A nanobody against Universal stress protein

Target, Universal stress protein: MTVLIPVRASDLECEAINFGIEYVQTHNEQLRVFLDFASMPQDFANLAEYIQEQIGNLTQKLADAGVDFRVDPVLNGEDLVEKIAAVVDPHGTDTVIVTLKSKTSQVKVQLGSQIQRILLDVPCSVLVRRPSVPDLSAK

Starting nanobody, numbered sequentially along the chain: EVQLVESGGGLVQAGGSLRLSCAASGSISNILEMGWYRQAPGKQRVVVASIFFNGIPNYSNSVKGRFTISRDNAKNTVYLQMNSLKPEDTAVYYCWLYLLTGEEYWGQGTQVTVSS

Folding the sequences together gives this model.
């Protein structure tokens, strides 16, 4: 059983990764992070070095957490949803965890186009998280 | 064009050891990850172990503690030391290479057979 989490390459400290770490520690499962570089700006300088740096930072973070993990980069010209769908066992118990994006009001959320595609095209259970509200008292 | 040449497979008794190696040659640049998959008869090909360019390895639960992956960056070669082999480790083992370009390459496969 594998927990799969898409994450933007620029956001290694996101709530989704931290949630995923705690989730697999509780359920003794593998964490598979899809690190999305495909949405990077076309004019990003030193993209090759950036890719290596972010993969290094993420793999070190996951190794330090002591979880069973795999990191799948999604590089320029690749499609995040297709890469996730390609590794999911449609007859298995894999779960994709996604986090919705807040709208301006912080109470309402957006269902982005990639999440919509995941819900429709990835043949496994999808756990949909709401983002944490900004707060001064809790995480 | 990239070529992967695997070696080290064979027949071994349960409890024994084997060492697989895979040398990558050709037009290679910016290797992100190298590793090993295996396919048992009638089953899907599954990951066994892999290692990132920064030396951080990943292992499947079924081999953790028994298998060790390592790499020699100068030779573009990855090794899989397989100890305490069990009959359920019997499979064709495939070398796998993943480049910064997103390209994947597969070896031809080497048979590992573990007799009881």

All structures and outcomes here were predicted by computation, and none was tested by experiment.

The first step was I56Y/N58E, and predicted binding held about level. In the binder's CDR2, Ile56 had rested on target Thr59 and Gln60; the tyrosine kept Thr59 and traded Gln60 for Ala63 and Phe69. Binder Asn58 had only grazed the target, whereas Glu58 formed a salt bridge with target Arg70 and a hydrogen bond to the Val71 backbone. These plausible contacts brought no net gain, so the starting design remained the running best.

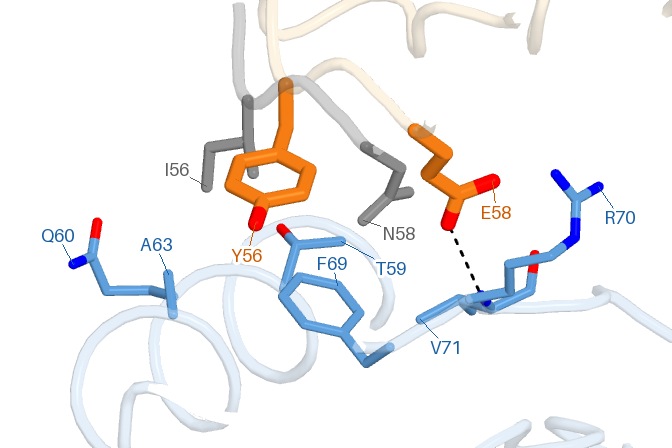
I56Y/N58E, with old side chains in gray, new ones in orange, and target Thr59, Gln60, Ala63, Phe69, Arg70 and Val71 in blue. These views use one predicted model apiece and draw its polar contacts as dashes; only those that persist from model to model count as bonds in the text.

Following E33A/F52L, the complex showed greatly impaired predicted binding. Phe52 in CDR2 had covered target Ile55, Thr59 and Val71, spanning a helix and a strand, while Glu33 in CDR1 only brushed target Arg70. The variant could not be placed reliably. I suspected the loss of the aromatic ring, but the substitutions were not tested apart, and both were dropped.

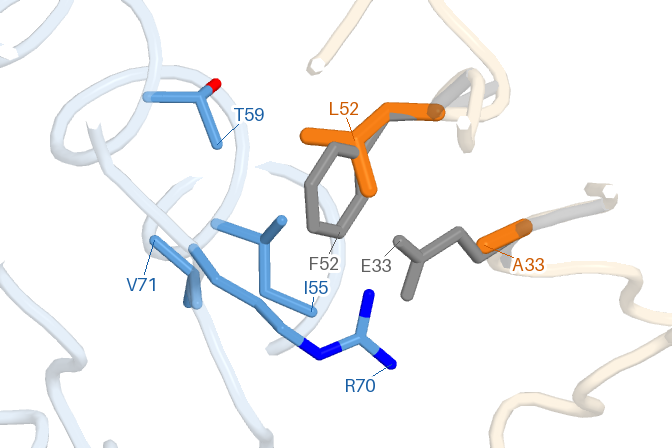
E33A/F52L laid onto the earlier pose, near target Ile55, Thr59, Arg70 and Val71.

The L32Y variant was predicted to bind far worse. Leu32 in CDR1 had made a hydrophobic contact with Ile55 on the target helix, and with tyrosine there no dependable binding arrangement emerged. The larger ring may not have fitted the space. Leucine stayed.

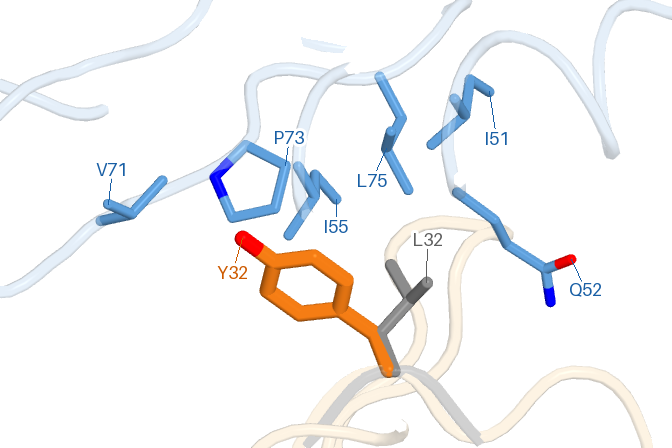
L32Y laid onto the earlier pose, among target Ile51, Gln52, Ile55, Val71, Pro73 and Leu75.

My read on F52Y was a large gain in predicted affinity. Binder Tyr52 still lay against target Thr59, but exchanged the phenylalanine's packing on Ile55 and Val71 for a hydrogen bond to the Val71 backbone. Binder Asn30 also came to rest on target Gln52. Since the only chemical addition was a hydroxyl, the likeliest explanation was that it satisfied a backbone polar group on the target strand while the ring stayed against the helix. This became the running best.

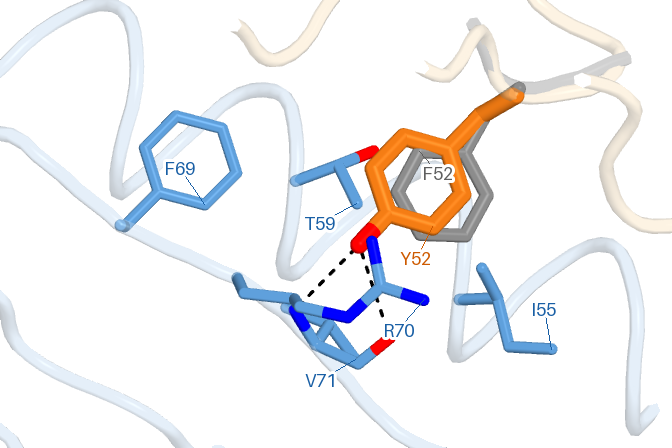
F52Y beside target Ile55, Thr59, Phe69, Arg70 and Val71.

Next came L100F, and modelled binding worsened. Leu100 in CDR3 had touched target Ala48 and Ile51, but the phenylalanine kept only Ile51, and binder Asn30 lost its contact with target Gln52. In this setting the larger side chain apparently found less to lean on, and it was not kept.

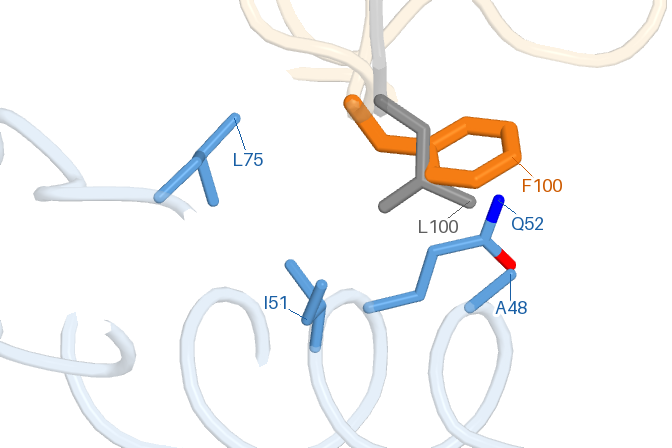
L100F with target Ala48, Ile51, Gln52 and Leu75.

Following I56V/Y98R, the complex showed improved predicted binding. Tyr98 in CDR3 had lain on target Pro73 and Leu75. Arg98 instead formed a salt bridge with target Asp72, hydrogen-bonded to the Val71 backbone and lay against Arg70, despite their like charges. The smaller binder Val56 kept target Thr59 and Gln60 but gave up Ala63 and Phe69, which Ile56 had reached in the running best.

The binder also shifted: its Leu32 met target Pro73, its Tyr52 met Phe69, and its Asn58 hydrogen-bonded to Asp68. It lost the salt bridge from its Glu33 to target Arg70, along with the contacts of its Asn30 with Gln52 and its Leu100 with Ala48. The arginine's polar contacts were a tempting explanation, but neither substitution was isolated. Both entered the running best.

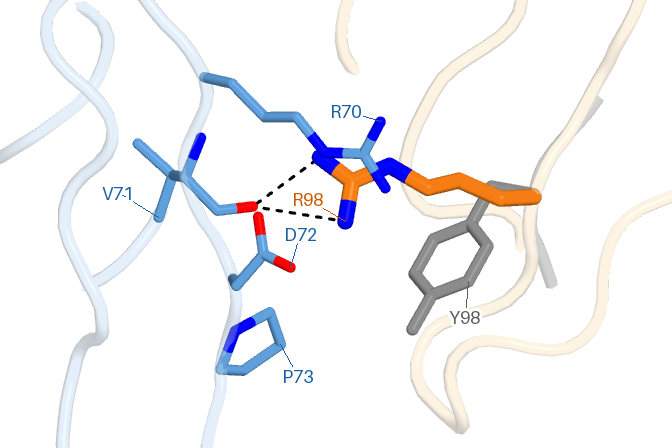
Y98R, with the old binder laid onto the new pose, beside target Arg70, Val71, Asp72 and Pro73.

The Y52N/N54D variant was expected to bind far worse. In CDR2, Tyr52 had joined target Thr59 and Phe69 to the Val71 backbone, and Asn54 had hydrogen-bonded to target Thr59 and the Gly56 backbone. The variant had no reliable placement. Asparagine was probably too short to stand in for tyrosine, and aspartate lacked the amide's ability to donate hydrogen bonds. Either could have mattered, and neither was kept.

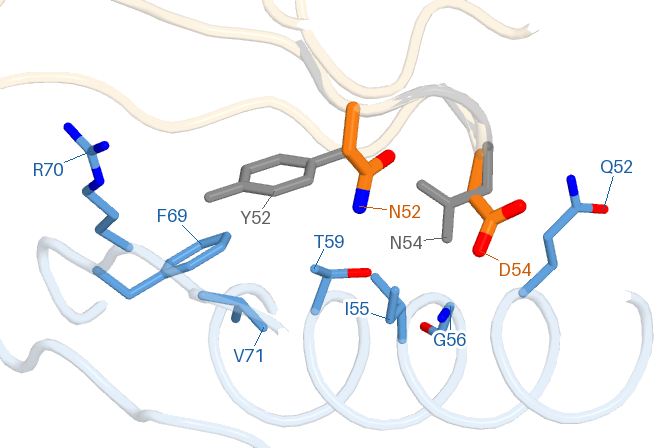
Y52N/N54D laid onto the earlier pose, near target Ile55, Gly56, Thr59, Phe69 and Val71.

I read L32D/Y59F as a large loss in predicted affinity. Binder Leu32 had nestled against target Ile55 and Pro73, which the aspartate hardly reached. Binder Tyr59 had only skimmed target Asp68, and Phe59 made no lasting contact. Elsewhere, binder Asn58 lost its hydrogen bonds to target Asp68 and Phe69, and binder Tyr52 left Phe69. New packing of binder Tyr52, Arg98 and Leu100 on target Ile55, Pro73 and Gln52, respectively, did not compensate. A charge facing a hydrophobic patch seemed the likelier cause, though it was not tested alone. The pair was discarded.

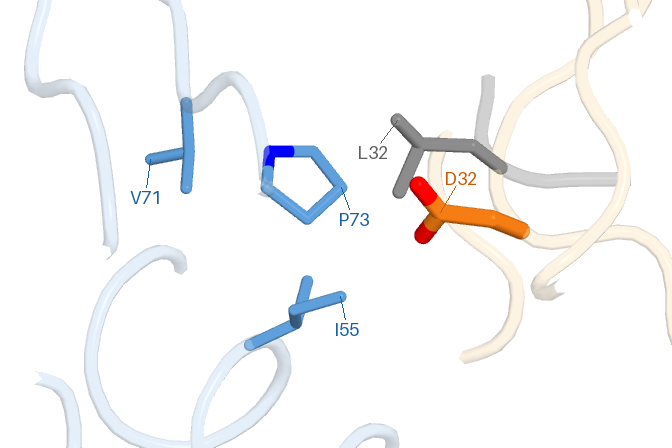
L32D beside target Ile55, Val71 and Pro73.

With I31L/L100F, computed binding improved. Position 31 in CDR1 made no stable target contact before or after. Binder Leu100, which by then touched target Ile51, Pro73 and Leu75, gave way to a phenylalanine lying along the helix on Ile51, Gln52 and Ile55. L100F alone had hurt earlier, so the shifted pose may have offered the ring a better surface, although an indirect contribution from I31L could not be excluded. Both joined the running best.

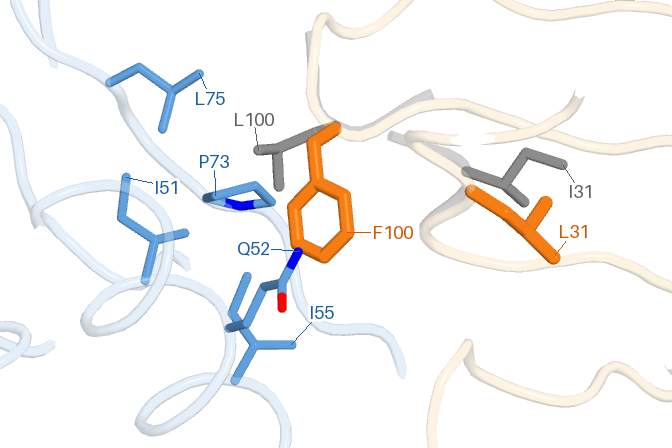
I31L/L100F with target Ile51, Gln52, Ile55, Pro73 and Leu75.

Following S29F/F100I, the complex showed essentially unchanged predicted binding. Neither serine nor phenylalanine at position 29 in CDR1 held on to the target. Binder Ile100 kept target Ile55 and exchanged Ile51 and Gln52 for Leu75, suggesting that this patch could accept more than one hydrophobic shape. The running best stayed as it was.

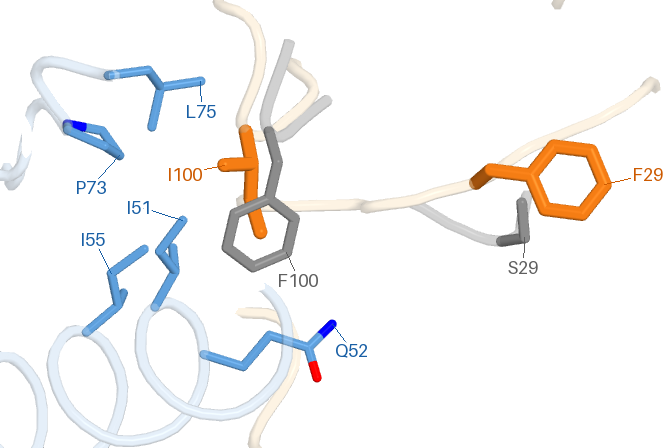
S29F/F100I with target Ile51, Gln52, Ile55, Pro73 and Leu75.

The Y59V/W96Y variant was predicted to bind about equally well. Tyr59 in CDR2 had glanced off target Asp68, as had Trp96 in CDR3 off target Arg70, and neither replacement made a persistent contact. There was apparently little to lose at these peripheral positions, and the substitutions were not carried forward.

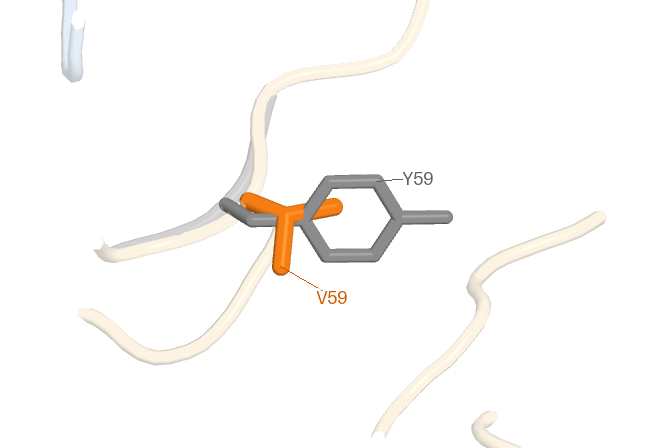
Y59V, with no target residue close enough to be drawn.

My read on Y52E/N58R was a steep fall in modelled affinity. Besides removing binder Tyr52, this step replaced binder Asn58, which had rested on target Phe69 and hydrogen-bonded to its backbone and to Asp68. No trustworthy pose emerged, so there were no new contacts from which to apportion the loss. Both substitutions were dropped.

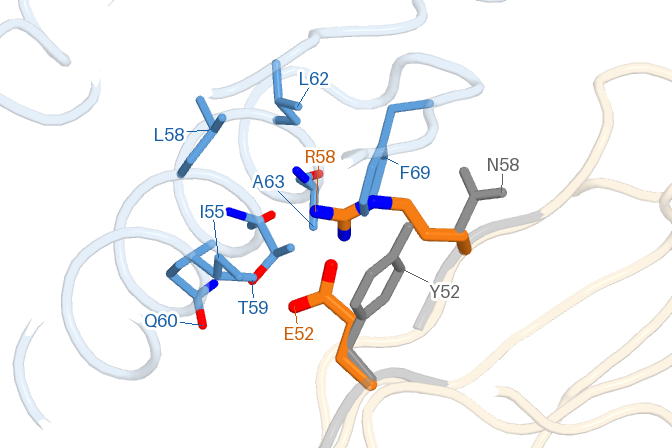
Y52E/N58R laid onto the earlier pose, near target Ile55, Leu58, Thr59, Gln60, Leu62, Ala63 and Phe69.

Then came Y52E alone, and predicted binding worsened greatly. The binder adopted a different pose, in which its Glu52 merely grazed target Ile55 and Val71. The packing on target Thr59 and Phe69 and the backbone hydrogen bond were gone. This substitution was thus damaging by itself, presumably because a flexible, charged side chain could replace neither ring nor hydroxyl. Tyrosine stayed.

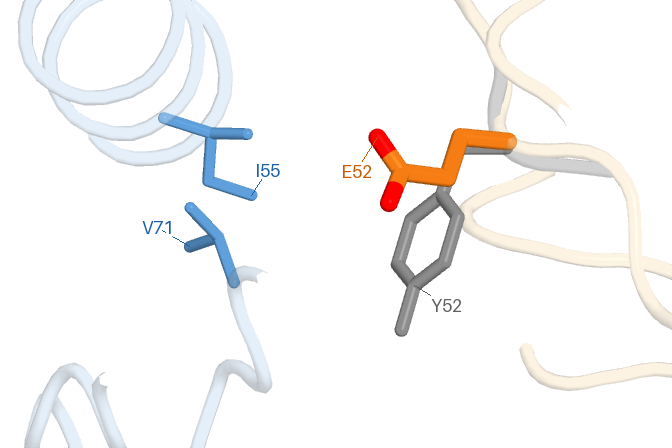
Y52E, with the old binder laid onto the new pose, beside target Ile55 and Val71.

Following Y52V, the complex showed severely impaired predicted binding. Binder Val52 found hydrophobic partners in target Ile55 and Pro73, but in a different pose and without the hydrogen bond to Val71. Hydrophobicity alone seemed insufficient at this position, and the running best was retained.

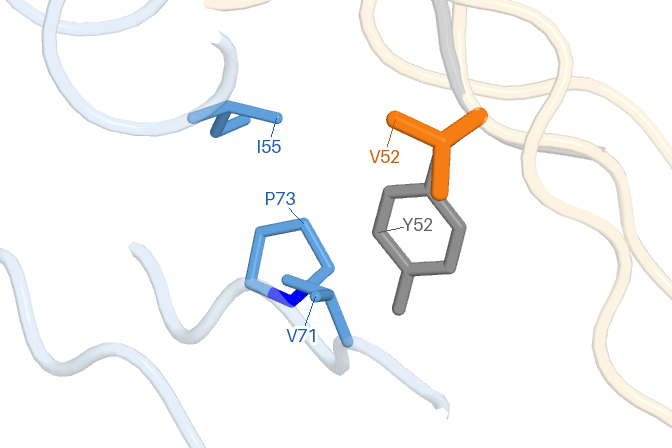
Y52V, with the old binder laid onto the new pose, beside target Ile55, Val71 and Pro73.

The N54Y/N58S variant was computed to bind far worse. In another altered pose, binder Tyr54 lay on target Ile55, Thr59, Phe69 and Val71 and hydrogen-bonded to the Val71 backbone, much as binder Tyr52 had done. Binder Ser58 scarcely reached target Arg32 and Arg70, and the asparagines' original hydrogen bonds were lost. The new tyrosine may have competed for Tyr52's site and pulled CDR2 out of register, but the substitutions were not separated. Neither was kept.

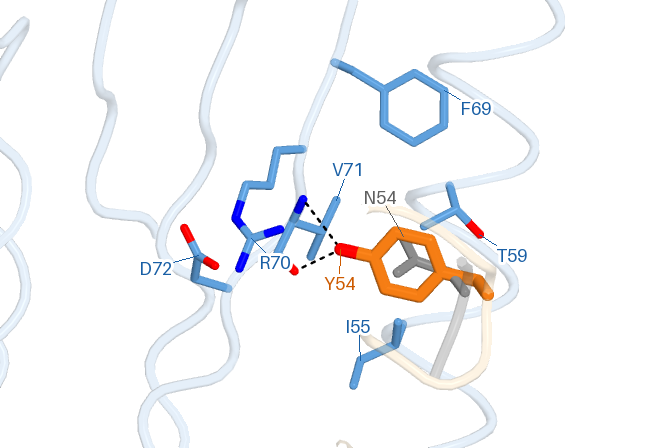
N54Y, with the old binder laid onto the new pose, among target Ile55, Thr59, Phe69, Arg70, Val71 and Asp72.

The overall best carried I31L/F52Y/I56V/Y98R/L100F. It had a confidently modelled interface and was predicted to bind far better than the start.

Its sequence: EVQLVESGGGLVQAGGSLRLSCAASGSISNLLEMGWYRQAPGKQRVVVASIYFNGVPNYSNSVKGRFTISRDNAKNTVYLQMNSLKPEDTAVYYCWLRLFTGEEYWGQGTQVTVSS

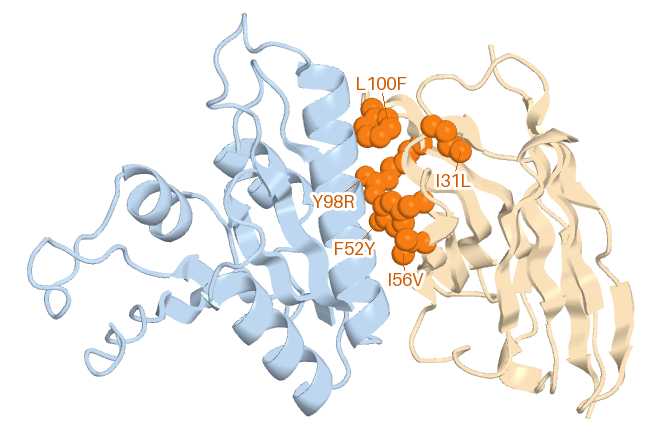
The whole final complex, with the target in pale blue, the binder in pale orange and side chains that differ from the start as orange spheres.

Against this target, the predictions favored a binder that covered the helix around Ile55 and Thr59 while making polar contacts along the neighboring stretch from Asp68 to Asp72. The clearest preference was for tyrosine at binder position 52, with its ring on target Thr59 and Phe69 and a hydrogen bond to the Val71 backbone. Around it, the favored binder had hydrogen-bonding asparagines at 54 and 58, leucine at 32 against target Ile55 and Pro73, and hydrophobic side chains at 53, 56 and 100 along the helix, with the best shape at 100 apparently depending on context. Arginine at binder position 98, facing target Asp72, was favored together with valine at 56. Framework Tyr37, Asn61 and Lys64 added hydrogen bonds to target Arg70, Asn28 and the Gly66 backbone, respectively.

The predictions disfavored every variant that removed the aromatic ring at binder position 52, put tyrosine or aspartate at 32, or replaced Asn54, although several of these changes were seen only in pairs. Extra bulk or a new salt bridge was no guarantee of improvement, and the predicted gains came in designs that kept CDR2 seated across both helix and strand.